# Editing a nanobody against a DUF4174 protein

The target is a DUF4174 domain-containing protein from Roseimaritima.

Target sequence: MSDPNAFQPVLVIVDGAPALWRLSEPVEGSQSDGGALALAVFSDAERANQYGQSELGAGRFRIETPDPQVTVRVLAACVQQGVAVAVLNPTGTTAGRAFDLKAILRRVREQLRAGEPLQF

Starting nanobody, numbered sequentially rather than by an antibody scheme: QVQLQESGGGLVQAGGSLRLSCAVSGIRGYPYAAYWYRQAPGKQRELVAIIKINGSTDYADSAKGRFTISRDNTKNTVYLQMDNLKPEDTAVYYCNALHFLNSYWGQGTQVTVSS

Modelled complex:
Amino acid sequence: MSDPNAFQPVLVIVDGAPALWRLSEPVEGSQSDGGALALAVFSDAERANQYGQSELGAGRFRIETPDPQVTVRVLAACVQQGVAVAVLNPTGTTAGRAFDLKAILRRVREQLRAGEPLQF
Amino acid sequence: QVQLQESGGGLVQAGGSLRLSCAVSGIRGYPYAAYWYRQAPGKQRELVAIIKINGSTDYADSAKGRFTISRDNTKNTVYLQMDNLKPEDTAVYYCNALHFLNSYWGQGTQVTVSS
């Protein structure tokens, strides 16, 4: 049985923006932050909370599960700003699967055209 | 309150160089993409260069090979290095920051290239 809310990843929000996760370490002396950044997404609030507490500290973040339409806008904004990848359930040094945000957005846009439920 | 302040403009002879700076304040916690635009008298504003949050860059055809956008995250400052300047580069140059869903603009700095 399909989940009608399958495309509702849990997000950690810092200063009004979704939290990012560093895919690689910065290189000292580099003009950039030294590495690619990914959107952090979570399968549930417990994992999101663990990330927020561990990486940001109490009182420094909010946990949100935007509806599918808002989630699509978040992903599109990330892509426009150069964030190409989301990572699932990151911790301090590891993360689950990585997802290509452009591929997700293409699939979601086709689902919307077809009147189908959005799936992650 | 996000503020962008451009500097480094001025008068320079053709073939010369200038470095523009854009000091960004008031953005915390989430990195931003940055852009340089320019507007010459009587013309529409045009994109010159982009630096995205992942560090990748892109340039308008008129700027490729001569201009370089860069960023110093420790100073929260975006730069545009302009080399081999031409009279056609005369314009007001504007810095723009895209922070998640919000776009912020500086006041502009005048660059004048004499022949």

All structures and binding effects described here are computed, and none has been measured.

## 1. Variant Y30I

Problem. The template, meaning the best design so far, is the starting nanobody. It has no reliable pose on the target, so the contacts of its CDR1 residue Y30 are unknown. Does Y30I give better predicted affinity than the template has?

Solution. No, predicted affinity is poorer, and the template stays. The variant's placement is also uncertain, so contacts cannot explain the result.

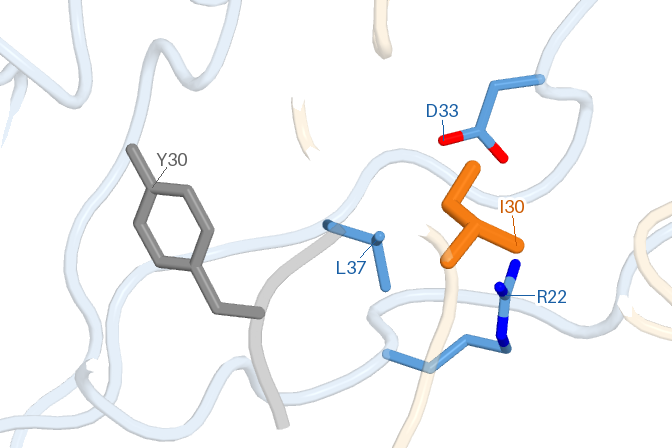
Y30I near target R22, D33 and L37, with the old binder laid onto the new pose, the old side chain gray, the new one orange and target residues blue. Throughout, dashed lines are the polar contacts of just the one model drawn; a bond that most other predictions lack is treated as absent in the text.

## 2. Variant Y30K, Y35F

Problem. Y30K puts a positive charge in CDR1, and Y35F removes a hydroxyl from the same region. Neither tyrosine has known target contacts. Should this pair be avoided?

Solution. Yes, predicted binding drops, and neither edit is kept. With no trustworthy pose, there is no structural explanation, and either edit could be responsible.

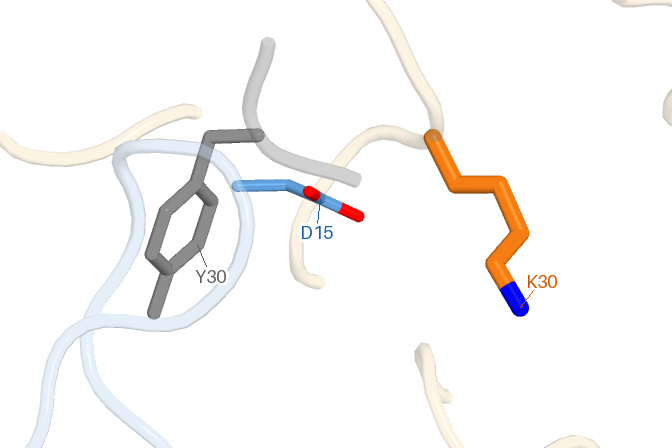
Y30K near target D15, with the old binder laid onto the new pose.

## 3. Variant R28S, H99R

Problem. R28S removes an arginine from CDR1, while H99R adds one to CDR3. What the old residues touch is unknown. Is this variant predicted to bind the target worse?

Solution. No, it is predicted to bind better, and it becomes the template. A defined pose emerges: binder S28 hydrogen-bonds to target D15, and binder R99 to the backbone of target V14 and D15. Arginine's guanidinium group suits backbone carbonyls and may anchor CDR3 on this target loop, although this variant cannot separate the two edits.

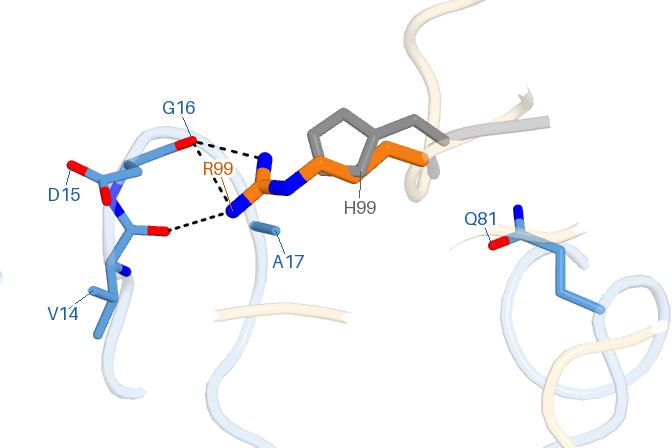
H99R beside target V14, D15, G16, A17 and Q81.

## 4. Variant R99K

Problem. Consider R99K, which keeps the positive charge of the residue that hydrogen-bonds to the backbone of target V14 and D15. Does it raise, lower or preserve predicted binding?

Solution. It lowers predicted binding sharply, so R99 stays. The nanobody can no longer be placed reliably. Charge alone is evidently not enough, probably because lysine's single amino group cannot reproduce the reach and hydrogen-bond geometry of arginine's broad, flat tip.

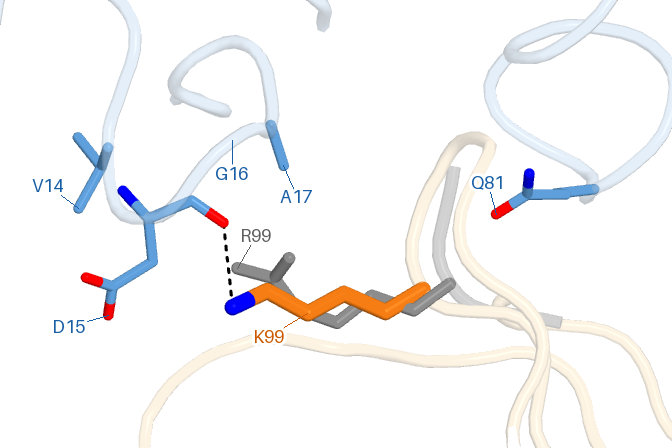
R99K beside target V14, D15, G16, A17 and Q81.

## 5. Variant P31R, I51H

Problem. P31R replaces a CDR1 proline resting against target L20 and D33. I51H replaces a CDR2 isoleucine that only grazes target Q31. Is modelled binding enhanced in this variant?

Solution. No, modelled binding is greatly diminished, and the template stands. No dependable pose remains. A long, charged arginine may fit poorly beside target L20, or histidine may disturb the nanobody's own packing, but neither edit is tested alone.

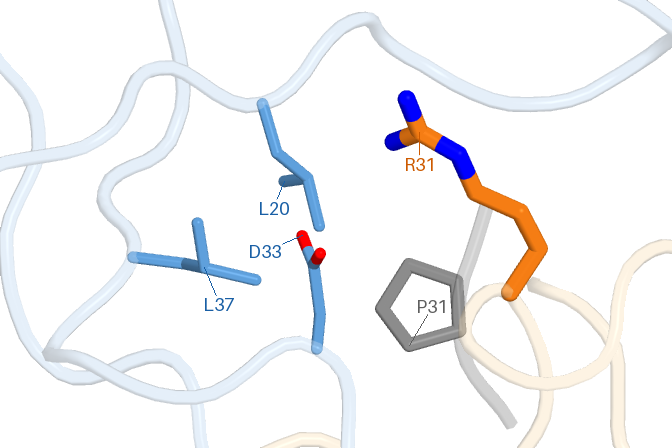
P31R with target L20, D33 and L37.

## 6. Variant Y30V, I51N

Problem. In the template, binder Y30 lies against target A17, P18 and L20, while binder I51 brushes target Q31. Do Y30V and I51N together give better predicted affinity?

Solution. No, predicted affinity is far poorer, and both edits are dropped. The pose becomes uncertain. Valine may be too short to cover the nonpolar patch under the tyrosine ring, and a polar asparagine may be a poor substitute for isoleucine within the nanobody's fold.

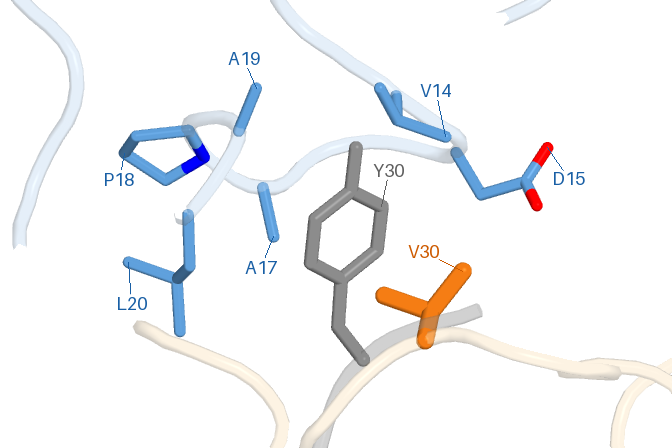
Y30V with target V14, D15, A17, P18, A19 and L20.

## 7. Variant R99Y, F100W

Problem. Binder R99 hydrogen-bonds to the backbone of target V14 and D15. Its neighbour F100 nestles against target A17, P18, V74 and A77, with a backbone hydrogen bond to target Q81. Should the combination of R99Y and F100W be avoided?

Solution. Yes, computed binding drops steeply, and the template is unchanged. The variant has no convincing pose. Losing the arginine could be enough, as R99K suggests, so it remains open whether the larger tryptophan also crowds the site.

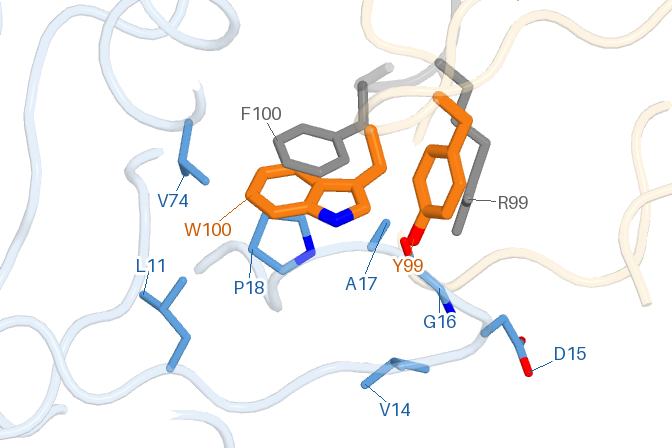
R99Y and F100W with target L11, V14, D15, G16, A17, P18 and V74.

## 8. Variant P31G, N54V

Problem. P31G removes the proline ring that meets target L20 and D33. N54V puts a branched, nonpolar side chain where CDR2 touches target G82. Is this variant expected to bind worse?

Solution. Yes, it is expected to bind far worse and is set aside. Its position on the target is unresolved. Glycine may make CDR1 too flexible, or valine may resist a backbone turn that asparagine adopts easily.

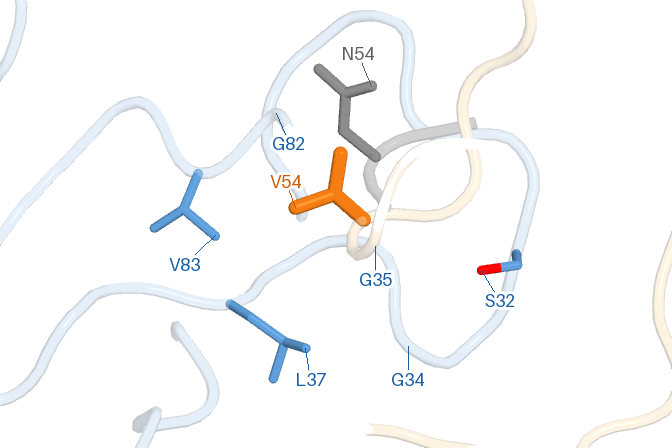
N54V with target S32, G34, G35, L37, G82 and V83.

## 9. Variant L98K

Problem. Consider L98K, which exchanges a CDR3 leucine lying against target Q81 for a flexible, charged lysine. Does it raise, lower or preserve predicted binding?

Solution. It raises predicted binding greatly, and this variant becomes the template. Binder K98 itself only skims target Q81. Nearby, binder F100 gains contact with target L20 and C78, and binder N102 gains a hydrogen bond to the backbone of target G16. Binder Y30 and N73 lose touch with target P18 and D33, respectively. The benefit therefore seems indirect: lysine may let CDR3 settle more snugly, seating F100 among nonpolar side chains.

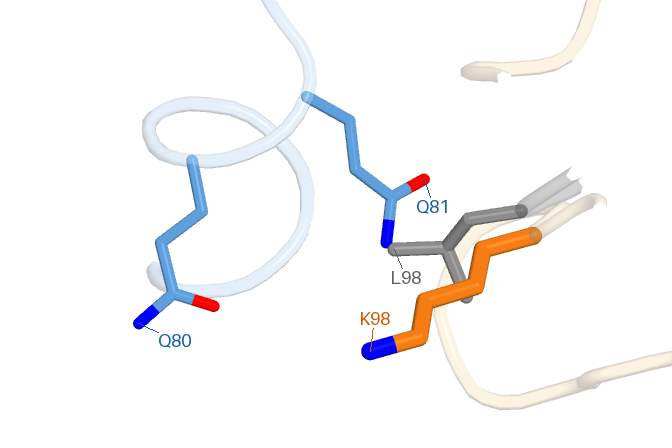
L98K beside target Q80 and Q81.

## 10. Variant N54Q, L101W

Problem. N54Q lengthens the CDR2 side chain touching target G82. L101W enlarges the CDR3 residue resting on R73 and V74 of a target helix. Is predicted binding enhanced by this pair?

Solution. No, predicted binding is much diminished, and neither edit is kept. Binder Q54 reaches target A36 and L37 and hydrogen-bonds to the backbone of target L37 and G82. However, binder W101 retains only target V74, and binder F100 loses target L20. The new hydrogen bonds apparently cannot make up for disturbed CDR3 packing.

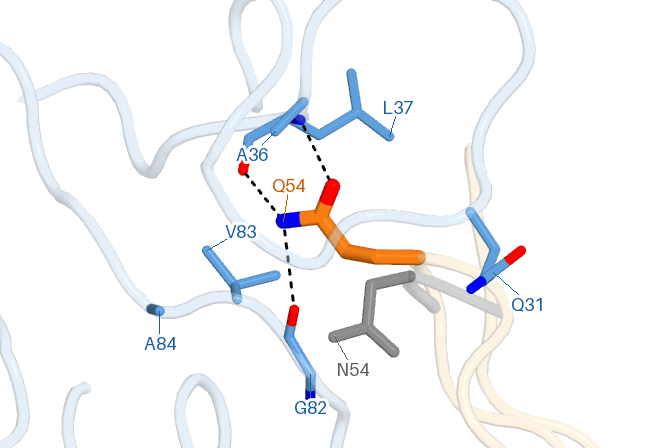
N54Q with target Q31, A36, L37, G82, V83 and A84.

## 11. Variant A34V

Problem. Binder A34, in CDR1, makes no lasting contact with the target. Does the bulkier side chain of A34V give better computed affinity than the template has?

Solution. No, computed affinity is about equal, so the template keeps alanine. The valine makes no lasting contact either, which probably explains the tolerance. The backbone of binder R71 gains a hydrogen bond to target Q31, without evident benefit.

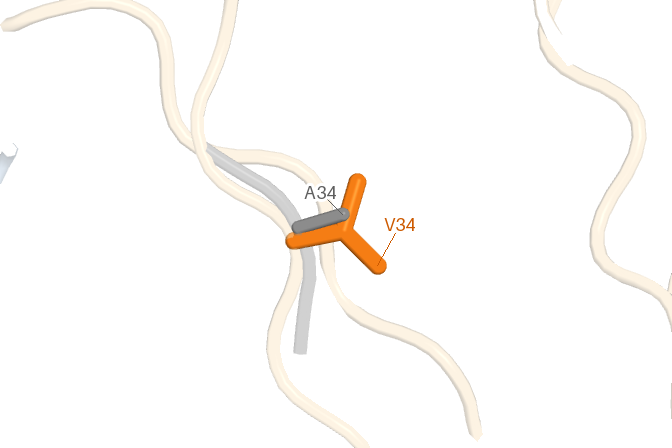
A34V, with no target residue close enough to be drawn.

## 12. Variant Y30L, L101P

Problem. Binder Y30 now sits against target V14 and D15, and binder L101 against target R73 and V74. Should Y30L with L101P be avoided?

Solution. Yes, predicted binding falls heavily, and the template stays. No reliable pose is found. Proline restricts the backbone and removes its amide hydrogen, which could distort CDR3. Losing the ring of Y30 may also contribute.

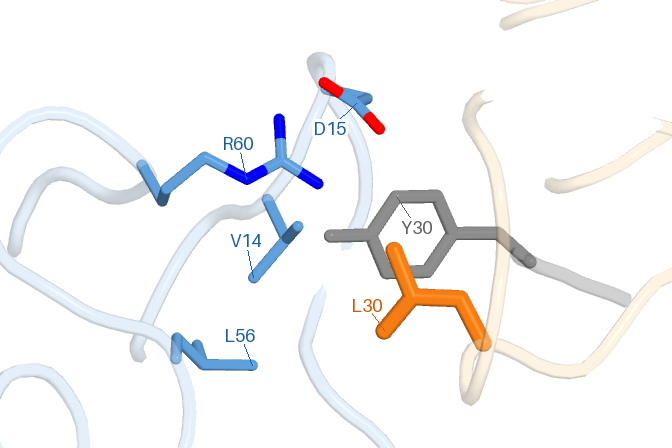
Y30L with target V14, D15, L56 and R60.

## 13. Variant R99V, L101M

Problem. R99V replaces the arginine that hydrogen-bonds to the backbone of target V14 and D15 and leans on target A17. L101M makes the side chain on target R73 and V74 more flexible. Is this variant predicted to bind worse?

Solution. Yes, it is predicted to bind far worse and is discarded. Its pose is uncertain. Valine's side chain cannot form hydrogen bonds, making R99V the likelier cause in light of R99K, though methionine's effect is not isolated.

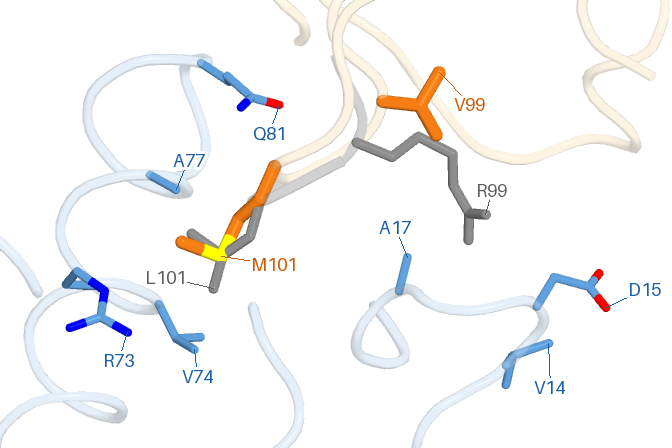
R99V and L101M with target V14, D15, A17, R73, V74, A77 and Q81.

## 14. Variant G29D, P31N

Problem. Consider G29D with P31N, both in CDR1. Binder G29 has no persistent target contact, while binder P31 touches target L20 and L37. Does the pair raise, lower or preserve modelled binding?

Solution. It raises modelled binding, and both edits enter the template. Binder D29 makes no persistent contact, and binder N31 keeps target L20 but not L37. Binder R99 also loses its hydrogen bond to the backbone of target D15. These contacts do not explain the gain. A more favorable CDR1 shape is possible, but neither edit can be credited alone.

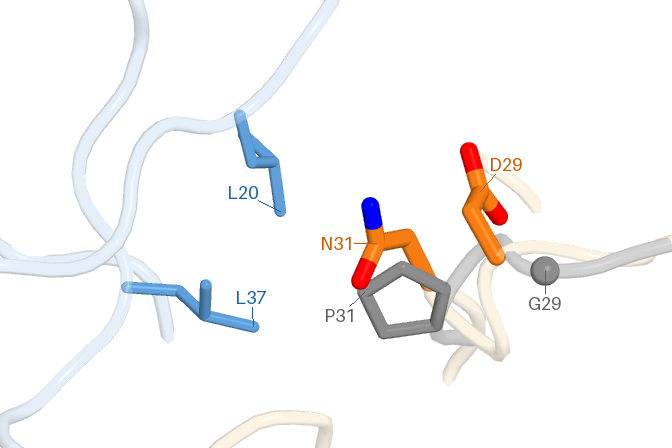
G29D and P31N with target L20 and L37.

## 15. Variant F100Y, L101A

Problem. F100Y adds a hydroxyl to the ring lodged among target A17, P18, L20 and C78. L101A trims the side chain covering target R73 and V74. Is predicted binding enhanced in this variant?

Solution. No, predicted binding is strongly diminished, and the template stands. The pose shifts: binder Y100 keeps target A17, P18 and its backbone hydrogen bond to target Q81, but trades target L20 and C78 for V74 and A77. Binder A101 has no stable contact. Binder N31 and R99 gain hydrogen bonds to the target backbone at P18 and D15, respectively, while binder N102 loses its bond to target G16. The hydroxyl may suit the nonpolar site poorly, and alanine is probably too short to reach the helix.

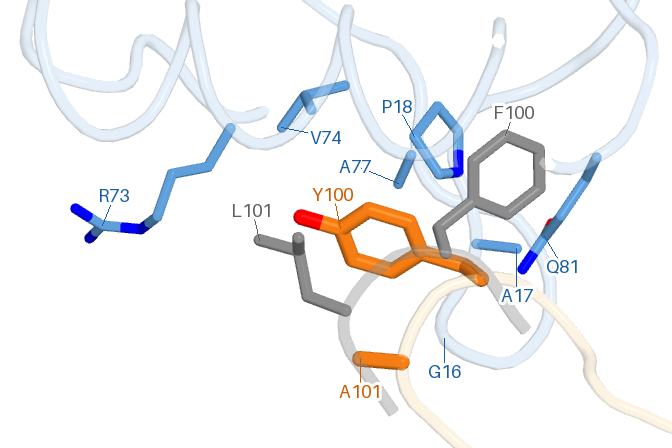
F100Y and L101A with target G16, A17, P18, R73, V74, A77 and Q81.

## 16. Variant I53T, F100H

Problem. Binder I53, in CDR2, contacts target L20, Q81 and V83, while binder F100 contacts target A17, P18, L20 and C78. Each also hydrogen-bonds through its backbone to target Q81. Do I53T and F100H give better predicted affinity than the template has?

Solution. No, predicted affinity is far poorer, and neither edit is kept. The nanobody loses its defined pose. Both edits bring polar groups to the largely nonpolar surface around target L20, where shedding water is probably costly.

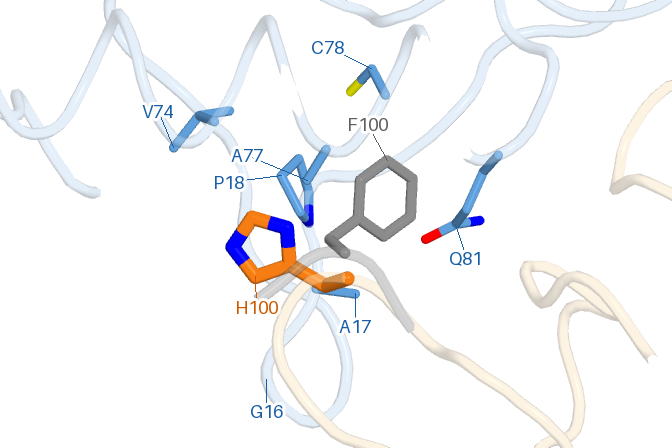
F100H with target G16, A17, P18, V74, A77, C78 and Q81.

## 17. Variant I53L

Problem. I53L keeps the size and nonpolar character of the side chain touching target L20, Q81 and V83, but moves its branch point. Should this edit be avoided?

Solution. Yes, predicted binding drops sharply, so I53 stays. Binder L53 still touches target Q81 and V83 and keeps the backbone-to-backbone hydrogen bond with Q81, but loses target L20. Farther away, binder L101 leaves target R73 and V74, and binder N102 loses its hydrogen bond to target G16. Isoleucine's shape appears to support the seating of CDR3 as well as its own.

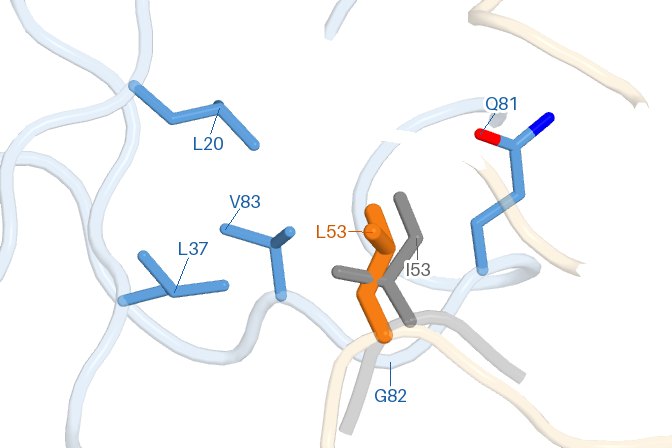
I53L with target L20, L37, Q81, G82 and V83.

## What this target wants from a binder

The best design is variant 14, which carries R28S, G29D, P31N, L98K and H99R. It is predicted to bind far better than the starting nanobody, and its interface is modelled with confidence.

Final sequence: QVQLQESGGGLVQAGGSLRLSCAVSGISDYNYAAYWYRQAPGKQRELVAIIKINGSTDYADSAKGRFTISRDNTKNTVYLQMDNLKPEDTAVYYCNAKRFLNSYWGQGTQVTVSS

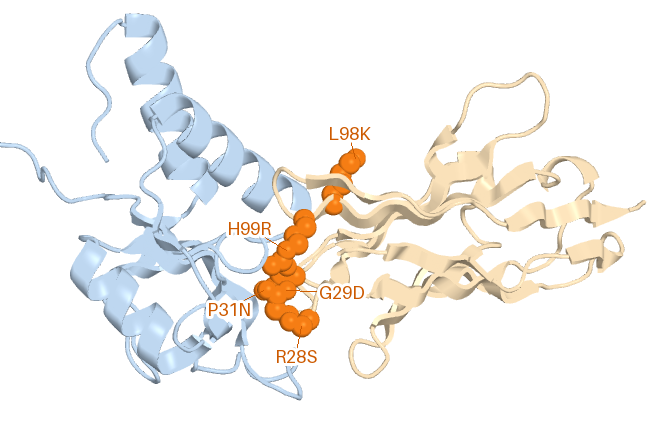
The final complex, with the target pale blue, the binder pale orange and side chains that differ from the start as orange spheres.

The predictions favor a CDR3 that spans the target's V14 to P18 loop and the neighbouring helix. They favor arginine at binder position 99, hydrogen-bonding to the backbone of target V14, and phenylalanine at 100, set among target A17, P18, L20 and C78. Binder L101 covers target R73 and V74, and binder N102 bonds to the backbone of target G16. Lysine is preferred to leucine at 98, apparently for its effect on these neighbours. The support for F100 and L101 comes only from paired edits.

In CDR2, the predictions favor isoleucine at 53, fitted against target L20, Q81 and V83. Binder K52 and N54 adjoin target G82, while in CDR1, A33 meets target Q81 and N31 meets target L20.

The clearest edits to avoid are R99K and I53L, which look conservative yet each sharply weaken predicted binding. Every variant that replaces binder Y30, F100 or L101 also fares worse. Overall, the predictions favor preserving the close nonpolar fit around target L20 over adding hydrogen bonds at its expense.